The target is a bacterial anti-sigma factor antagonist, possibly one domain of a longer protein. The binder is a nanobody, a single antibody domain that reaches its target mainly through three loops, CDR1, CDR2 and CDR3. Every structure and every better-or-worse call here comes from computation; no experiment has checked them.

Target sequence: MEIASEKEKDWVVVSVTGRIDAVTAPEFEKALAEQVARGEKNFLLNFIGLDYISSAGLRSILATAQKLKPGGGKMIFSGLRGTVRDIFQISGFATMFKIFDTREDALK

Starting nanobody: QVQLQESGGGLVQAGGSLRLSCAASGNTDGILNMGWYRQAPGKEREFVAAILLFGMTKYADSVKGRFTISRDNAKNTVYLQMNSLKPEDTAVYYCASNRGKYWGQGTQVTVSS

Here is the predicted structure of the unmutated complex.
């Protein structure tokens, strides 16, 4: 699993490549928590390179989104493909979060 | 693989109550929702209730207000509290995860008039 973070406009764009599973979810959650600690409030999770996410990964997303809510922060997604797209549908996350086809569409 | 084990079925008079349990074991990291379906003799299996990863619940119209789904995350177990039971609720009740990717063996619920 590889994670890259960059700032674009008022958004921190977190790009994840590989898999977020029970083994890698702690690293993923730590990366998000570091951005929250730096004062970032608006998160775009760019999952174009993500092949799989488990329930542990989804719980990390929910925990981070809940931390952002009191400050008016937002969490949105781009690039959900294949299995990851299905996981968001089956888990119910697709009804909770704004999801965009591309990073560019998300940041317009 | 995920294994699902139902319990709590039985015979009850109309107007009565039962509580079904479904314990999940195996690779539970892949479980994204859990729920209940039922199948009466000669009928297709139908959706009853589900609880999603973040706790949102869904119910079939025929059971709303009478059935309640809940979850104990520490035990990887979901429950179906069935109140005000009617003879038409008679069926084999199946626990399922991820909209039927994994199924339990089923537990018989019989509601006598």
């Amino acid at each position: 699993m590889e994670i890259a973070s960059e700032k674009e406009k008022d958004w921190v764009v977190v790009s994840v490549t590989g898999r977020i599973d029970a083994v890698t979810a702690p690293e993923f959650e730590k990366a998000l928590a570091e951005q929250v600690a730096r004062g970032e409030k608006n998160f775009l999770l760019n999952f174009i390179g993500l092949d799989y996410i488990s329930s542990a990964g989804l719980r990390s997303i929910l925990a981070t989104a809940q931390k952002l809510k009191p400050g008016g922060g937002k969490m949105i997604f781009s690039g959900l493909r294949g299995t990851v797209r299905d996981i968001f549908q089956i888990s119910g996350f697709a009804t909770m979060f704004k999801i965009f086809d591309t990073r560019e569409d998300a940041l317009k | 693989q995920v294994q699902l084990q139902e319990s709590g079925g039985g015979l009850v008079q109309a107007g009565g109550s039962l509580r079904l349990s479904c314990a999940a074991s195996g690779n539970t990291d892949g479980i994204l929702n859990m729920g209940w379906y039922r199948q009466a003799p000669g009928k297709e299996r139908e959706f009853v209730a589900a609880i999603l990863l973040f706790g949102m619940t869904k119910y079939a119209d025929s059971v709303k207000g009478r059935f309640t789904i809940s979850r104990d995350n520490a035990k990887n177990t979901v429950y179906l509290q069935m109140n005000s039971l009617k003879p038409e609720d008679t069926a084999v009740y199946y626990c399922a995860s991820n909209r039927g990717k994994y199924w339990g063996q089923g537990t018989q619920v019989t509601v006598s008039s």

Residues are numbered sequentially along each chain as shown, not by an antibody scheme.

The target site combines two helical stretches, one containing Ser55 and Leu58 and the other Ile87, Ile90 and Phe93, with nearby loop residues such as Ala22 and Ser54. It therefore offers both greasy side chains and polar groups. In the starting model, the binder's Asp29 (CDR1) supplies most of the hydrogen bonds. Its side chain bonds to Ser54, Ser55 and the backbone of Ala22 and Ala56, while its own backbone also bonds to Ser55. Leu32 (CDR1) lies against Ile87, Ile90 and Ser91; Leu53 (CDR2) covers Ser55 and Leu58; and Phe54 (CDR2) meets Gly92, Phe93 and Met96. Asn33 (CDR1) and Arg99 (CDR3) bond to the backbone of Ile90 and Gln89, and Asn98 (CDR3) sits against Ile90.

## Mutant 1: Ile31Val/Leu32Asp/Leu53Val

Carrying Ile31Val, Leu32Asp and Leu53Val, this mutant comes out far behind the parent sequence in the prediction. Leu32 and Leu53 hold greasy contacts in the parent, whereas Ile31 only grazes the target's Ser55. The model no longer places any of the three reliably. Asp32 probably hurts, since it brings a charge to a spot lined by Ile87 and Ile90, but the mutations are not separated. The parent stays.

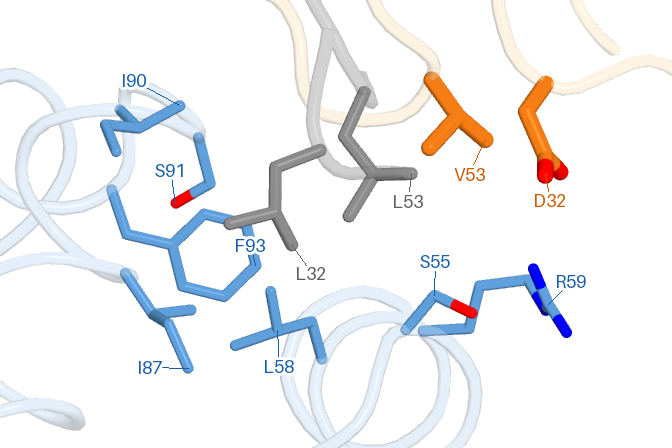
Leu53Val and Leu32Asp near target residues Ser55, Leu58, Ile87 and Ile90, with the old side chains gray, the new ones orange and the target's residues blue. The close-ups each come from a single predicted structure, whose polar contacts are dashed; some don't hold up in repeat predictions, and the text doesn't count them.

## Mutant 2: Asp29Ser/Leu32Ile

With Asp29Ser and Leu32Ile together, the mutant ranks lower than the parent. Asp29 is the hub of hydrogen bonds to the target's Ser54, Ser55, Ala22 and Ala56, and Leu32 covers Ile87 and Ile90; neither replacement has a dependable position in the model. Ser29 is shorter and uncharged, so it may be a poor stand-in for Asp, while Ile32 stays greasy. The parent is kept.

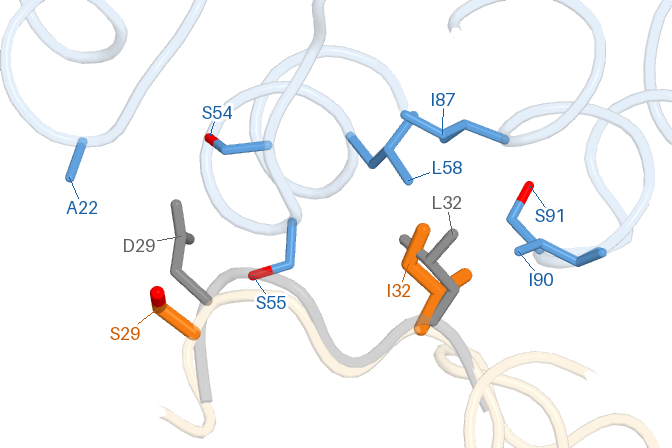
Leu32Ile and Asp29Ser, drawn with target residues Ala22, Ser54, Ser55, Ile87 and Ile90.

## Mutant 3: Thr28Ile/Leu53Lys

Thr28Ile and Leu53Lys put this mutant far behind in the prediction. Thr28, in CDR1, has only a marginal touch on the target's Ser55, but Leu53 rests on Ser55 and Leu58. The model finds no trustworthy placement for either new residue. Lys53 likely suits Leu58 badly because it swaps a greasy end for a charged one. The parent sequence is unchanged.

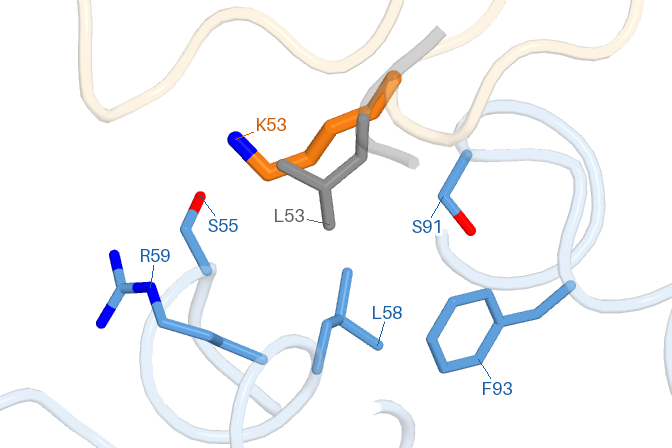
Leu53Lys beside target residues Ser55, Leu58 and Arg59.

## Mutant 4: Asp29Leu/Leu52Ala/Asn98Tyr

Three mutations, Asp29Leu, Leu52Ala and Asn98Tyr, give a mutant that ranks far lower. In the parent, Asp29 makes its hydrogen bonds, Leu52 (CDR2) skims the target's Ile90, Ser91 and Gly92, and Asn98 sits against Ile90. None of these contacts can be relied on afterwards. Leu29 cannot make side-chain hydrogen bonds, which is a plausible part of the loss; the shares of Ala52 and Tyr98 remain unknown. The parent carries on.

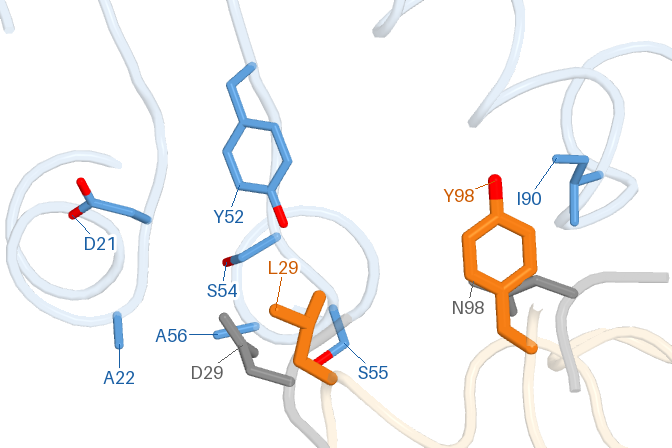
Asp29Leu and Asn98Tyr, with target residues Ala22, Ser54, Ser55, Ala56 and Ile90.

## Mutant 5: Asp29Ile/Leu53Gln

Asp29Ile joined with Leu53Gln falls far behind the parent in the prediction. The first mutation replaces the polar hub at Ser54 and Ser55 with a greasy side chain; the second puts a polar one where Leu53 covers the target's Leu58. Both may mismatch their surroundings in polarity, and the model settles neither. The parent stays in place.

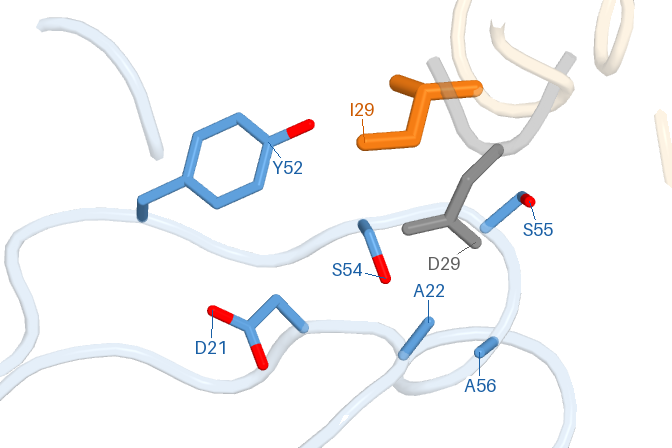
Asp29Ile laid onto the parent's pose, near target residues Ala22, Ser54, Ser55 and Ala56.

## Mutant 6: Leu32Lys/Arg99Tyr

Leu32Lys and Arg99Tyr together yield a mutant that comes out behind. Leu32 rests among the target's Ile87, Ile90 and Ser91, while Arg99 bonds through its side chain to the backbone of Gln89. Neither substitute is placed with any certainty. A charged Lys is an unlikely partner for two isoleucines, though losing Arg99 could matter as well. Nothing is carried forward.

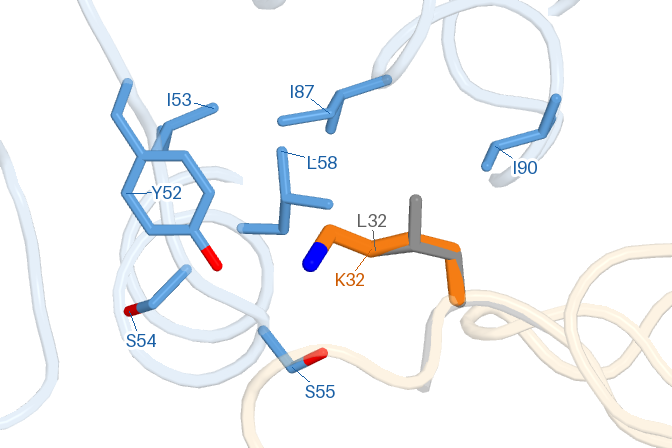
Leu32Lys, shown with target residues Ser55, Leu58, Ile87 and Ile90.

## Mutant 7: Gly30Tyr/Leu53Asp/Phe54Thr

This mutant changes Gly30Tyr, Leu53Asp and Phe54Thr, and it ranks far lower than the parent. Gly30 (CDR1) only brushes the target's Tyr52, but Leu53 and Phe54 form the greasy face of CDR2, against Leu58 and Phe93 among others. The new residues have no reliable pose. Asp53 adds charge and Thr54 gives up a large aromatic ring, so much of that greasy cover is probably lost. The parent remains.

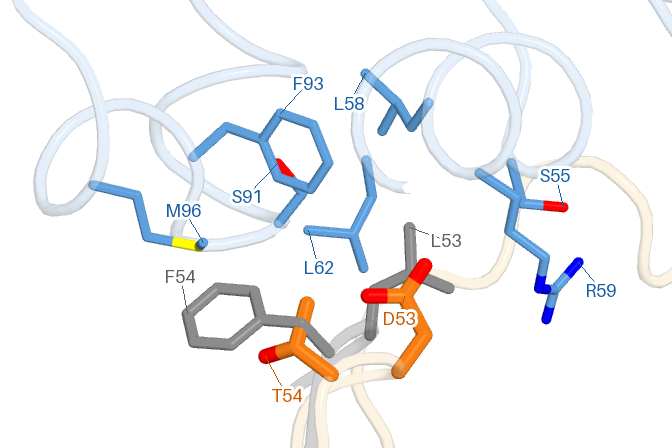
Phe54Thr and Leu53Asp laid onto the parent's pose, near target residues Ser55, Leu58, Phe93 and Met96.

## Mutant 8: Asp29Tyr/Gly30Phe

Asp29Tyr beside Gly30Phe comes out behind in the prediction. Asp29's hydrogen bonds to Ser54, Ser55, Ala22 and Ala56 are no longer modelled with confidence, and Phe30 finds no clear place near Tyr52. Two bulky rings where the parent has a small acid and a glycine may simply be too large. The parent sequence holds.

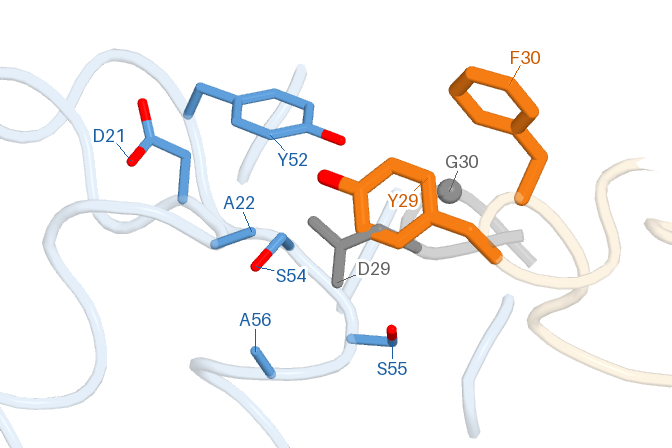
Asp29Tyr and Gly30Phe, drawn with target residues Ala22, Tyr52, Ser54 and Ser55.

## Mutant 9: Ile31Trp/Leu53Trp

Ile31Trp and Leu53Trp are introduced together, and the mutant ranks lower. Ile31 has little contact to lose, just a light touch on the target's Ser55; Leu53 covers Ser55 and Leu58. Trp53 is greasy, so polarity is not the obvious problem; its size may be, since the model cannot place it securely. The parent is retained.

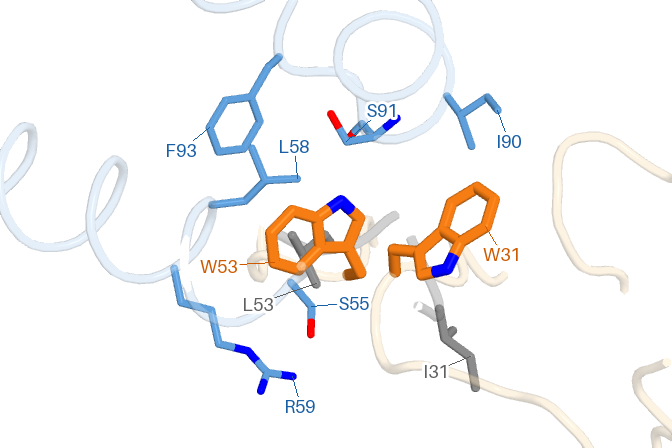
Leu53Trp and Ile31Trp around target residues Ser55, Leu58 and Ile90.

## Mutant 10: Gly30Ile/Leu52Asn

Gly30Ile and Leu52Asn come as a pair, and this mutant comes out ahead of the parent in the prediction. Ile30 still only brushes the target's Tyr52, as Gly30 does. Asn52 settles against Ser91, where Leu52 merely skims Ile90, Ser91 and Gly92; a polar side chain plausibly suits that serine better. Elsewhere, Phe54 now reaches Leu62 and Arg99 touches Ile90. Both mutations pass into the new parent sequence, with credit undivided.

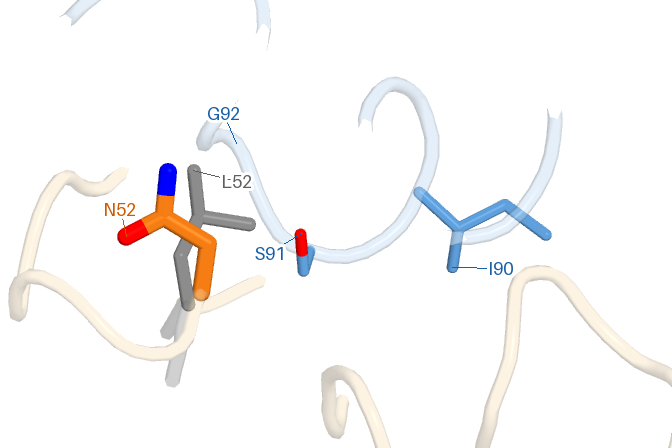
Leu52Asn beside target residues Ile90, Ser91 and Gly92.

## Mutant 11: Asp29Leu/Asn33Tyr

On the new parent, Asp29Leu with Asn33Tyr ranks far lower. Asp29 still bonds to Ser54, Ser55, Ala22 and Ala56, and Asn33's side chain bonds to the backbone of Ile90; the model holds neither arrangement after the change. Leu29 again lacks any polar group to offer the serines, a likely handicap, though Tyr33 may share the blame. The parent is unchanged.

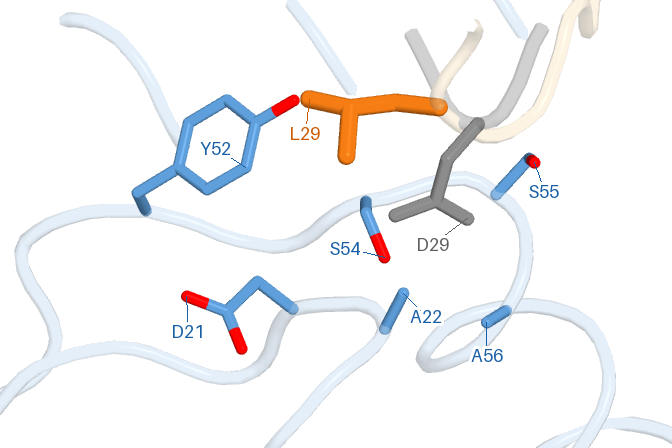
Asp29Leu laid onto the parent's pose, with target residues Ala22, Ser54, Ser55 and Ala56.

## Mutant 12: Phe54Arg/Asn98Ile

Phe54Arg and Asn98Ile leave this mutant far behind in the prediction. Phe54 lies over the target's Leu62, Gly92, Phe93 and Met96, and Asn98 sits against Ile90. Neither new side chain gets a credible pose. Arg54 probably fits poorly because it sets a charge among greasy neighbors; Ile98's effect cannot be read separately. The parent stays.

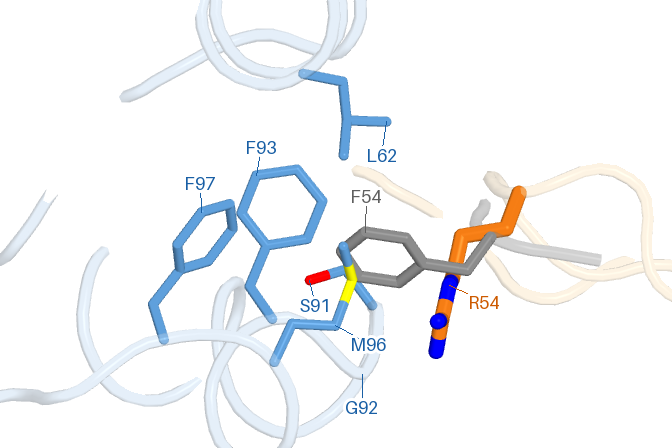
Phe54Arg near target residues Leu62, Gly92, Phe93 and Met96.

## Mutant 13: Asp29Glu/Ile31Ala

Here Asp29Glu accompanies Ile31Ala, and the mutant ranks far lower. Glu29 keeps the negative charge of Asp29, yet the bonds to Ser54, Ser55, Ala22 and Ala56 are not reliably reproduced. Its longer side chain may be the difficulty, which would mean that charge alone is not enough. Ile31 only grazes Ser55, so trimming it to Ala removes little visible contact. The parent goes on.

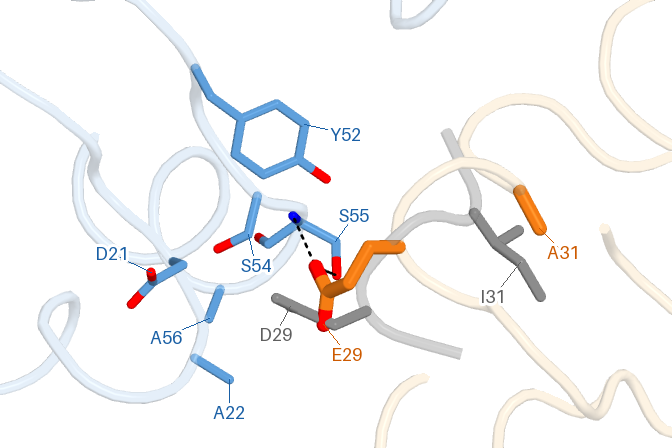
Asp29Glu and Ile31Ala, shown with target residues Ala22, Ser54, Ser55 and Ala56.

## Mutant 14: Asp29Gly/Leu53Ala

Asp29Gly plus Leu53Ala comes out far behind the parent. Gly29 has no side chain to bond with the target's serines, and Ala53 is much smaller than the Leu that rests on Leu58 and Ser91. Both truncations plausibly cost contact, and the model gives no firm position for either. The parent is kept.

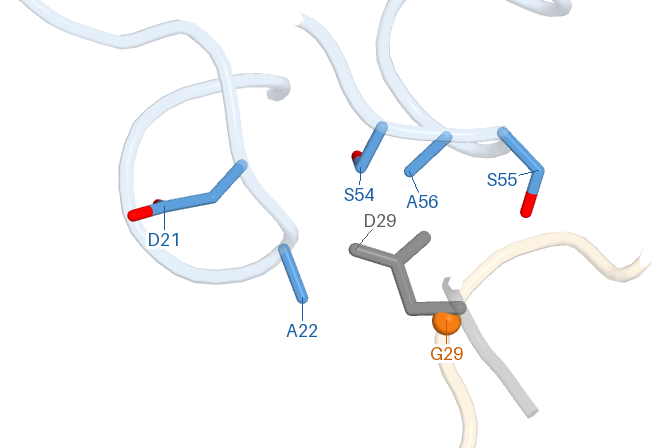
Asp29Gly laid onto the parent's pose, near target residues Ala22, Ser54, Ser55 and Ala56.

## Mutant 15: Asp29Gly/Leu32Phe/Met56Ser

Asp29Gly, Leu32Phe and Met56Ser make a mutant that ranks far lower in the prediction. Asp29's bonding, Leu32's cover over Ile87 and Ile90, and Met56's faint touch (CDR2) on Thr95 and Met96 all lose a dependable pose. Gly29 again removes the bonding side chain, probably at a cost; Phe32 and Ser56 cannot be judged apart from it. No mutation is adopted.

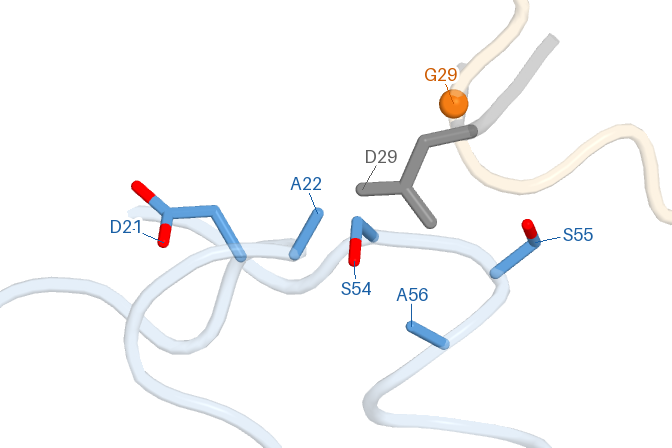
Asp29Gly laid onto the parent's pose, with target residues Ala22, Ser54, Ser55 and Ala56.

## Mutant 16: Ile30Ser/Asn33Glu/Lys58Arg

Ile30Ser, Asn33Glu and Lys58Arg combine in a mutant that ranks higher than the parent. The contacts do not explain why. Ser30 only brushes the target's Tyr52, as before; Glu33 gives up Asn33's bond to the backbone of Ile90 and merely grazes that residue; and position 58, in CDR2, has no lasting contact either way. Arg99 even loses its contacts with Gln89 and Ile90. All three mutations join the parent sequence.

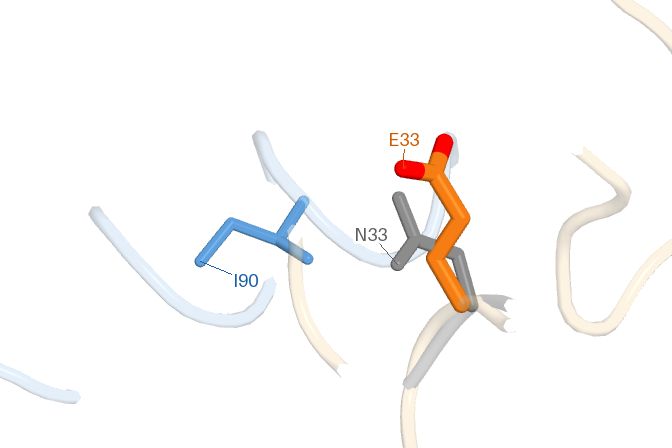
Asn33Glu beside target residue Ile90.

## Mutant 17: Leu32Ile/Leu53Met

Leu32Ile and Leu53Met bring this mutant out far ahead in the prediction. Ile32 keeps Ile87, Ile90 and Ser91 and adds Ser55 and Leu58. Met53 holds Ser55 and Leu58 and extends to Arg59, perhaps helped by its long, uncharged side chain. Glu33 now rests on Ile90 and Met56 on Gly92, while Phe54 gains Leu58 but gives up Gly92 and Met96. Both mutations enter the parent, and their shares are not separated.

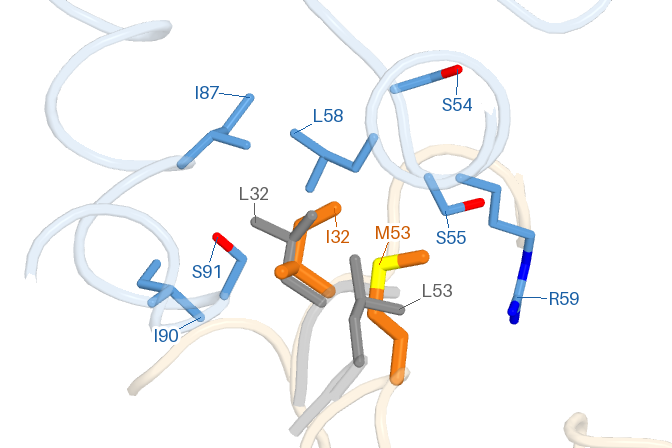
Leu32Ile and Leu53Met around target residues Ser55, Leu58, Arg59, Ile87 and Ile90.

## Mutant 18: Met53Ile/Arg99His

With Met53Ile and Arg99His, the mutant comes out behind. Ile53 still meets the target's Ser55 and Arg59 but drops Leu58, possibly because it is shorter than Met. His99 stays against Ile90, just as Arg99 does, so the contacts show no clear cost there. The parent is unchanged.

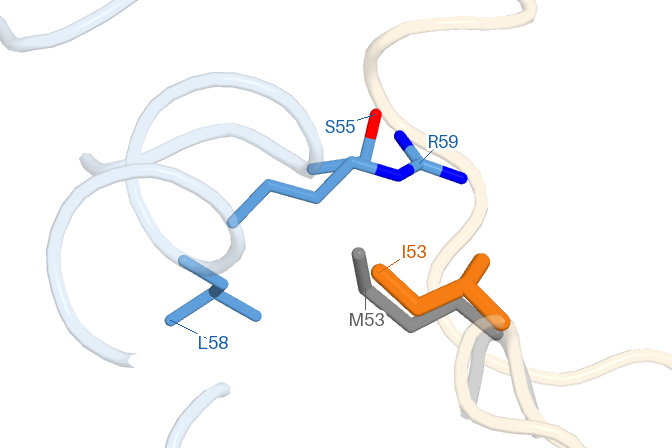
Met53Ile near target residues Ser55, Leu58 and Arg59.

## Mutant 19: Asp29Glu/Ile32Leu/Glu33Val

Asp29Glu, Ile32Leu and Glu33Val together rank far lower than the parent. Asp29's hydrogen bonds, Ile32's broad greasy contact and Glu33's place on Ile90 all lose a reliable model. As before, Glu29 keeps the charge but is longer, which may spoil the fit; the other two mutations could also contribute. The parent sequence stands.

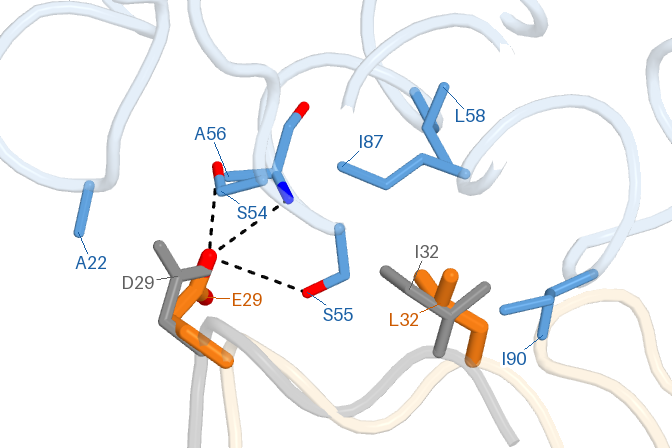
Asp29Glu and Ile32Leu, with target residues Ser54, Ser55, Leu58, Ile87 and Ile90.

## The best design

Mutant 17 is the overall best, predicted to be far ahead of the starting nanobody. It carries Gly30Ser, Leu32Ile, Asn33Glu, Leu52Asn, Leu53Met and Lys58Arg.

Final nanobody: QVQLQESGGGLVQAGGSLRLSCAASGNTDSIIEMGWYRQAPGKEREFVAAINMFGMTRYADSVKGRFTISRDNAKNTVYLQMNSLKPEDTAVYYCASNRGKYWGQGTQVTVSS

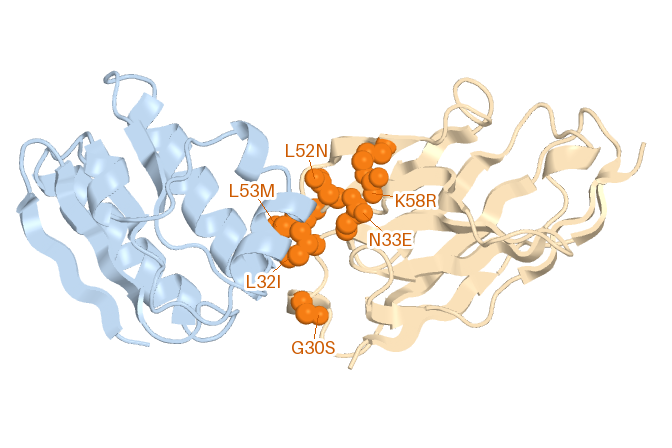
The whole final complex, with the target pale blue, the binder pale orange and the side chains that differ from the start as orange spheres.

## What this target wants from a binder

The predictions favor a polar anchor beside a greasy patch. Position 29 is the anchor, and Asp is the residue to keep: Ser, Leu, Ile, Tyr, Glu and Gly all appear in mutants that fall behind, though always with other mutations. Glu's failures hint that length matters as well as charge.

Position 32 calls for a greasy side chain against Ile87 and Ile90. Ile is in the best design, yet it also appears in a losing mutant alongside Asp29Ser, so its partners matter. Charged Asp and Lys are best avoided there. At position 53, Met is the favored choice over Ser55, Leu58 and Arg59. Charged, polar, small and very bulky replacements all sit in losing mutants, as does Ile when paired with Arg99His. Position 54 favors keeping Phe, which reaches Leu58, Leu62 and Phe93 in the final model; Thr and Arg both belong to mutants that rank far lower.

Asn at position 52 looks promising, and its side chain bonds to the backbone of Ser91 in the final model. Glu33 and Arg99 both rest on Ile90 there, but the evidence for each is less direct. Ser30 and Arg58 are carried in the best design without contacts that explain their value. Since no mutation is tested alone, these remain preferences of the predictions, and the firmest is to leave Asp29 in place while tuning the greasy residues around it.